The starting design was an 84-residue minibinder set against a DUF1993 domain-containing protein from Parasphingorhabdus sp.

Target sequence: MAIALSQIFKSSTDQAFRGLTNILEKAKDHAETTGTPEEAFLNNRLFPDMHDMKWQVQMITEFAVRGAARMTGIAPDDLPNLPMEGDSFDALIARIDDCAKTFAKADNDLIDSNKDLQISMPIGPGKTMDISGQNYVLNFFLPNLFFHVTTAYNLLRMQGVAVGKKDYMGM

Starting binder sequence: IDYSSAETIEELVDLQIEWLEERSEEYAEELREYAEEEGATEAAYEFVYIVLVKDPGLRNLSEEDVDDILDVIGRHDRDGIFAR

This is the structural model for those sequences.
């Protein structure tokens, strides 16, 4: 029996959402305990040409909702736009919760039937790349998702937040 | 320069190149070539790296400028394909 594409797509993404929520909850507790302003964590970045920690969360939720729309056949011009908002741990955690609810509603049968759907990805001004629905999920969406979750994790960890692999895994 | 005024990535890169032209024609040409080879989105990130790492003597890139540049890029790379 082959694993359904929707099972792969949703199971891995749901774990990422739980992990991201866990590390943000621990970061909030850490900020409260140490009396540190939340912006010290939210505005931190590894280097000036990288986006900050809050943006990592905002991007994850933005492209997750767009990815669910793509895999259910929504045309590029009709993909949802989420405002890149959330300037507190509570706001970011609420954003993840809303995103997870929206993501869960994507029709599994549509996702599964769209494994060969050709998705047009914008890769620069006036440039696109076509990728199958299956390769979109496996080779772009999931690697991109975990890249940004790991970046958020590392930014929090480097600032002394007591997170570990168990938190990252959503456990 | 008000980087937040750029409506497209190409406009952002044009502002970045203009800024470099007043300070280093060599780096301005490097960024033009980078944009032609790698694309405007990659070039917009590379400008920040050039100014802050390759030639710290350029020095006129504040935290606000970095935030404005990254905000413009992020509004146009909504899947994070080119994020560093």

All structures and binding effects described here were computed, and would need confirming by experiment.

The binder's third and fourth helices lay along a target loop bearing R45, F47, P48, D49 and H51. The binder's C-terminal loop reached a second patch, where the target's R66 and R70 offered positive charge and its I123 and F140 offered nonpolar surface. This design was the first baseline.

## V66R

Binder V66, in helix 4, rested against target P48 and was changed to arginine. All told, the V66R variant was predicted to bind the target more strongly, and it became the baseline. The arginine lay against target R45 despite their like charges, so its longer side chain may have supplied enough packing to offset the repulsion.

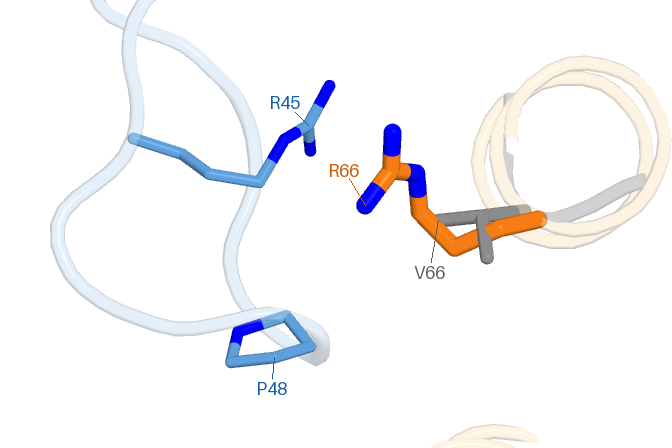
V66R beside target R45 and P48, with the old side chain in gray, the new one in orange and target residues in blue. Dashes in these pictures mark polar contacts in a single prediction; a bond that most other predictions lack is treated as absent in the text.

## I1M and L52V

Binder I1 had no steady target contact, while L52, in helix 3, touched target P48. Carrying I1M and L52V, the binder was expected to bind better than the baseline, and both were kept. V52 met target F47, P48 and D49, and binder R66 now hydrogen-bonded to the P48 backbone. The shorter valine may have let the helices settle closer, though this variant could not separate the two mutations.

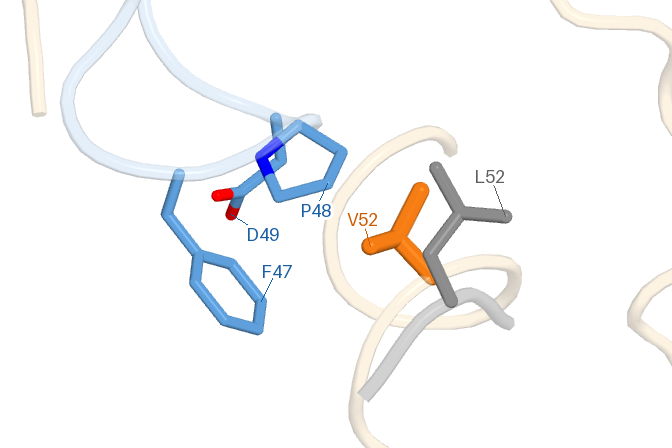
L52V with target F47, P48 and D49.

## D67V

Valine replaced binder D67, a helix 4 residue that formed a salt bridge with target R45. The D67V mutant looked like an improvement in the predictions and was carried forward. V67 only grazed R45, while binder I73 gained contact with target H51. The salt bridge was apparently dispensable, perhaps because pairing charges costs them favorable contact with water.

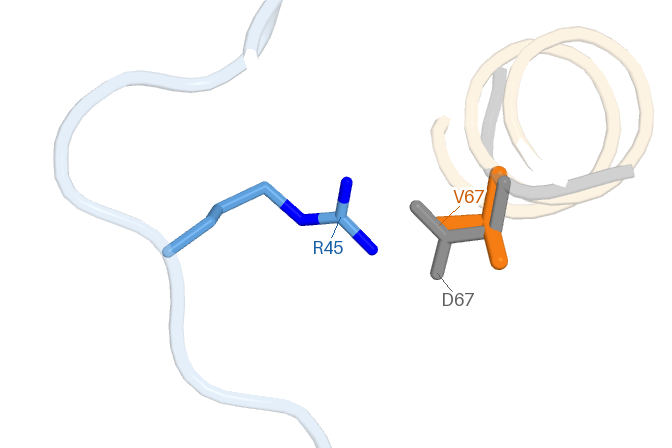
D67V next to target R45.

## M1I

Binder M1, which had no lasting contact with the target, was returned to isoleucine. The complex bearing M1I was predicted to be looser than the baseline complex, so methionine stayed. I1 made no steady contact either, although binder R66 lost its hold on target P48. Methionine may thus have contributed to the earlier paired gain, but no direct contact explained how.

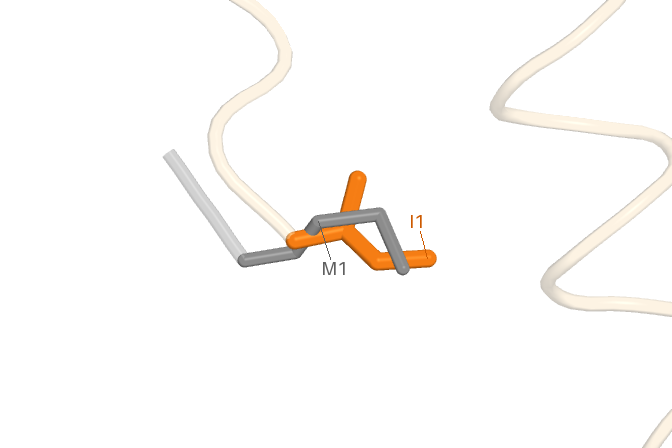
M1I, with no target residue near enough to draw.

## R78Y

Tyrosine replaced binder loop residue R78, which paired with target E62, hydrogen-bonded to N81 and lay against the target's R66. All told, the R78Y variant bound no differently in the model and was not adopted. Y78 still touched target R66 and N81 without either polar bond, suggesting that those bonds added little net benefit.

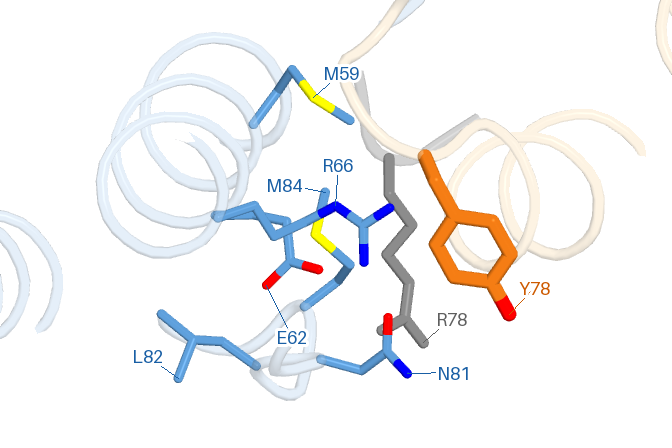
R78Y among target E62, R66 and N81.

## V67S

Binder V67, only lightly in touch with target R45, became serine. Carrying V67S, the binder was predicted to bind worse than the baseline, and valine was retained. Serine brushed R45 just as lightly, so contacts did not explain the loss. Since valine outperformed both aspartate and serine, the position may prefer a nonpolar side chain.

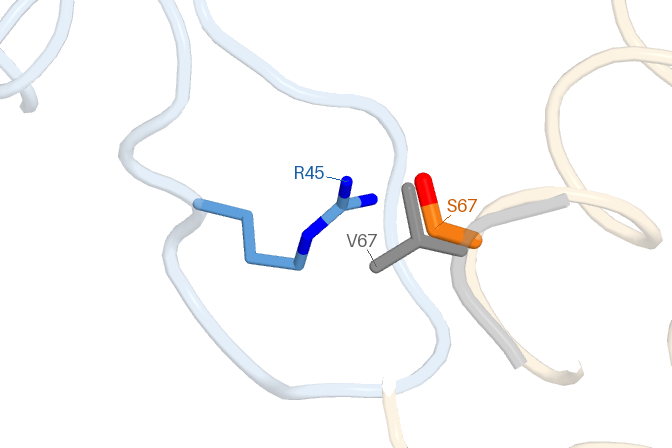
V67S next to target R45.

## V52A

Binder V52, which sat against target F47 and P48, was trimmed to alanine. The V52A mutant looked like a step backward in the calculations and was dropped. A52 reached only P48, and binder R66 lost its hydrogen bond to that residue's backbone. Valine probably fitted this stretch of loop in a way that a lone methyl group could not.

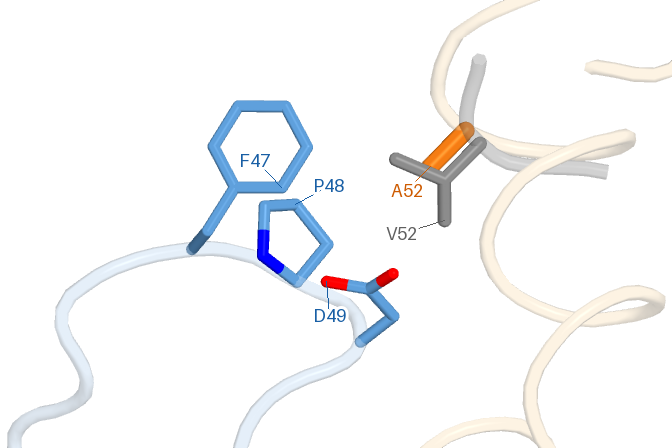
V52A with target F47, P48 and D49.

## D77A

Alanine replaced binder D77, a loop residue in marginal contact with target W55 and M59. The modelled complex bearing D77A was far looser than the baseline complex, so aspartate stayed. A77 was equally peripheral, but binder D79 lost its contact with target F63 and its backbone hydrogen bond to N144. D77 may have helped shape the binder's loop, as aspartates often do in turns.

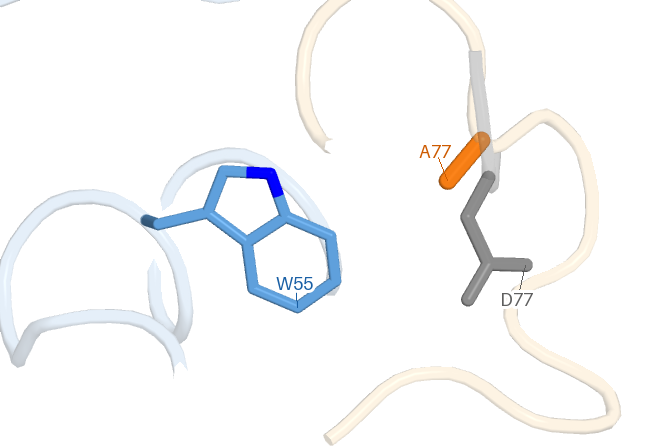
D77A near target W55.

## L70E and G74F

In binder helix 4, L70 covered target D49 and H51, and the backbone of G74 hydrogen-bonded to target W55. All told, the variant with L70E and G74F was predicted to bind more weakly, and neither was kept. E70 formed a salt bridge with target R45 but left D49, while F74 reached target M59, E62 and M84 without the W55 bond. Either an acid near D49 or added bulk at position 74 could have been responsible.

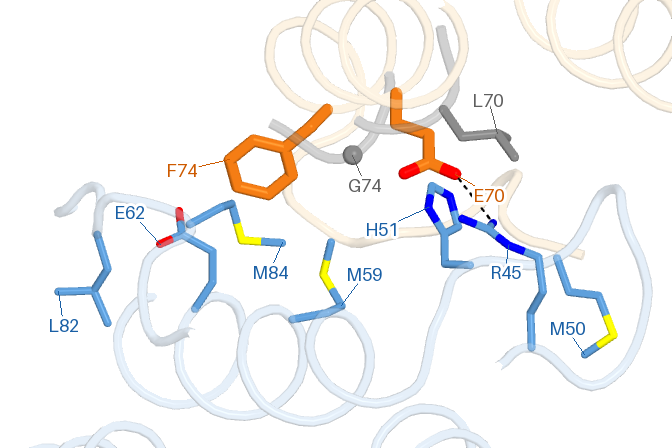
L70E and G74F with target R45, H51, M59, E62 and M84.

## L70F and R78K

Binder L70, against target D49 and H51, became phenylalanine, and binder R78, against target E62, R66 and N81, became lysine. Carrying both, the binder was expected to bind far worse than the baseline, which stood. F70 added target M50, and K78 kept the E62 salt bridge while bonding to the target's L82 backbone. However, the hydrogen bonds to target P48 and W55 disappeared. The larger ring may have displaced helix 4, though its effect was not isolated.

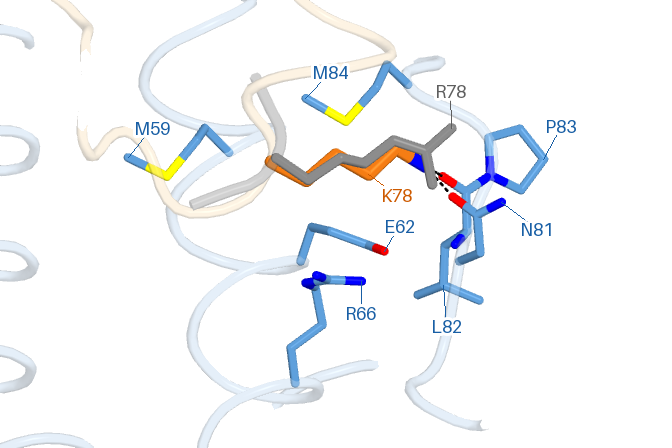
R78K among target E62, R66, N81 and L82.

## I81M

Methionine replaced binder loop residue I81, which leaned on target F140. The I81M mutant looked like a wash in the predictions, and isoleucine remained. M81 touched the same ring, suggesting that either nonpolar side chain could serve.

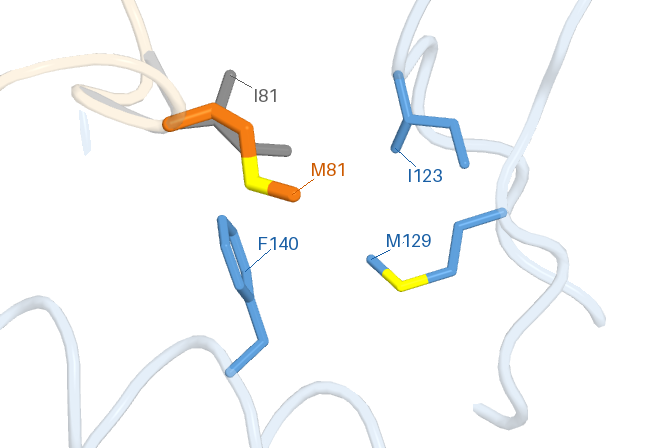
I81M with target I123, M129 and F140.

## Y45H

Binder Y45, in helix 3, lay against target H51 and hydrogen-bonded to it before being changed to histidine. The complex bearing Y45H was predicted to be about as tight as the baseline complex, and the mutation was not taken up. H45 kept the packing but lost the bond, while the backbone of binder L70 gained one to H51, possibly compensating.

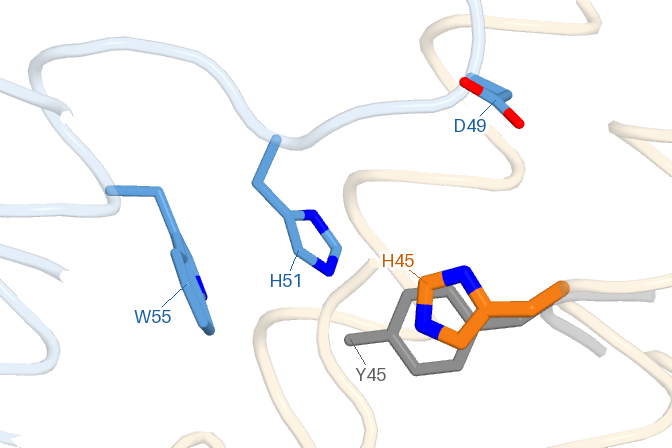
Y45H with target D49, H51 and W55.

## A35E and G74N

Binder A35, in helix 2, skimmed target P125, and binder G74 made its backbone bond to target W55. All told, the variant with A35E and G74N was computed to bind far more weakly and was discarded. E35 found no steady partner. N74 touched and hydrogen-bonded to W55, but binder R66 and L70 lost target P48 and D49, respectively. Both variants that replaced G74 fared worse, hinting that a side chain there disturbed helix 4, although each included a second mutation.

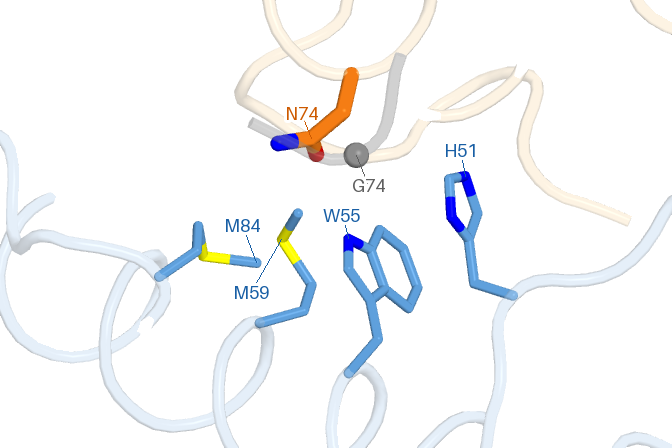
G74N with target H51, W55, M59 and M84.

## R78I

Isoleucine replaced binder R78, the partner of target E62, R66 and N81. Carrying R78I, the binder was predicted to bind much like the baseline, which was unchanged. I78 touched only target R66. As with tyrosine, packing against that arginine seemed to suffice without a positive charge.

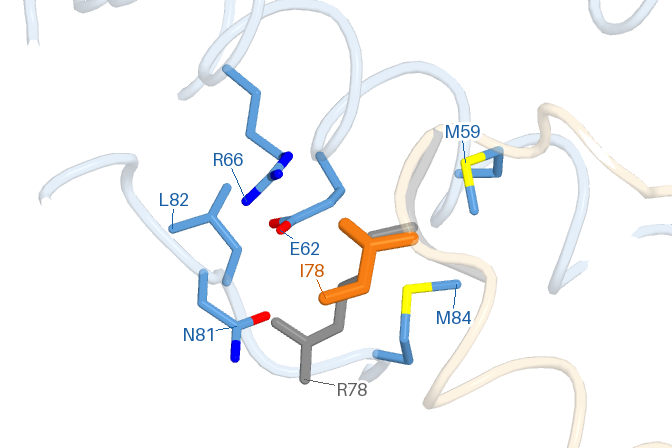
R78I among target E62, R66 and N81.

## D79Y

Binder loop residue D79 formed salt bridges with target R66 and R70, touched F63 and bonded through its backbone to N144. Changing it to tyrosine looked like a large step backward in the model, and D79Y was set aside. Y79 gave up all those contacts and met target P122 instead. The lost interactions, a poor fit for the large ring, or both may have been to blame.

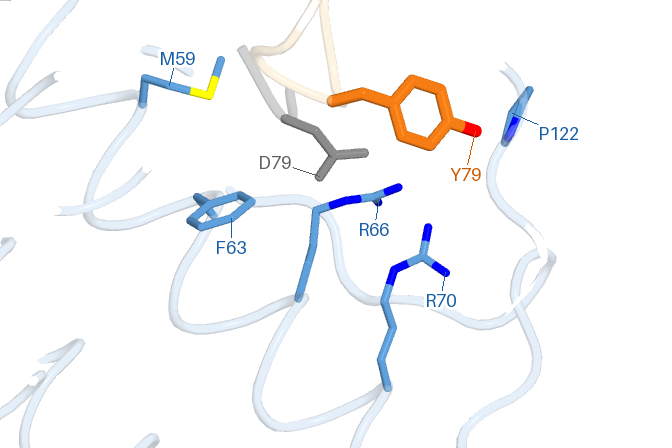
D79Y with target F63, R66, R70 and P122.

## R78K and D79I

Binder R78, salt-bridged to target E62, became lysine, and binder D79, salt-bridged to target R66 and R70, became isoleucine. The complex bearing both was predicted to be tighter than the baseline complex, and both were kept. K78 held target E62, R66 and N81 while adding M84 and a hydrogen bond to the L82 backbone. I79 only brushed target F63, P122, I123 and F140, but binder G80 took over the backbone bond to N144, and binder I81 gained I123.

The D79 salt bridges were therefore not essential alongside K78. The loop may have accommodated isoleucine more readily than tyrosine, but neither mutation was tried alone, so the credit belonged to the pair.

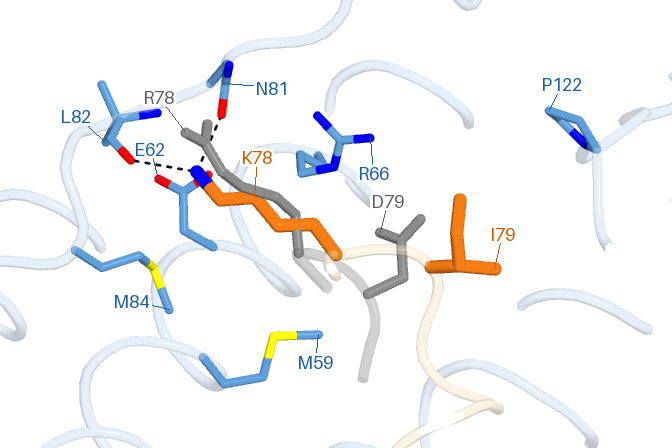
R78K and D79I with target E62, R66, N81, L82, M84 and P122.

## The resulting design

The best design carried I1M, L52V, V66R, D67V, R78K and D79I, and was predicted to bind far better than the starting one.

Final binder sequence: MDYSSAETIEELVDLQIEWLEERSEEYAEELREYAEEEGATEAAYEFVYIVVVKDPGLRNLSEEDRVDILDVIGRHDKIGIFAR

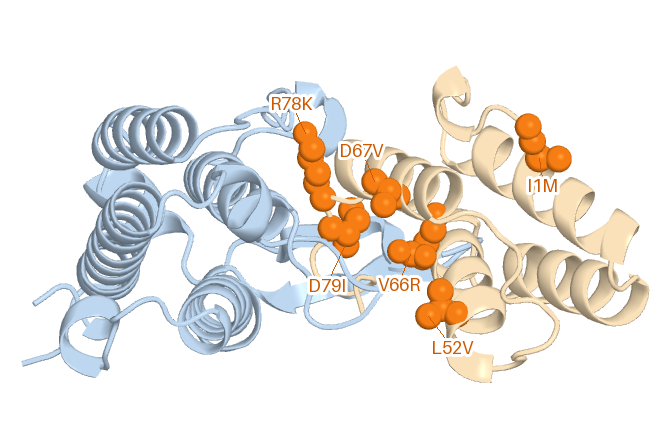
The whole final complex, with the target in pale blue, the binder in pale orange and side chains that differ from the start as orange spheres.

## What the target wanted from a binder

Along the target's F47 to H51 loop, the predictions favored moderately sized nonpolar side chains at binder positions 52 and 70, with arginine at 66 reaching the P48 backbone. Tyrosine or histidine served at binder position 45, and glycine at 74 preserved a backbone bond to target W55. Binder M1, V67 and especially D77 were preferred despite little or no direct contact.

At the second patch, the predictions favored binder K78 together with I79, and isoleucine or methionine at 81 against target F140. Position 78 tolerated varied chemistry, and several salt bridges proved expendable. The changes to avoid were alanine at 52 or 77, serine at 67, tyrosine at 79 and, less certainly, replacements of L70 or G74. Variants that lost the backbone-mediated hydrogen bonds to target P48, W55 or N144 were consistently predicted to bind worse, even when they gained contacts elsewhere.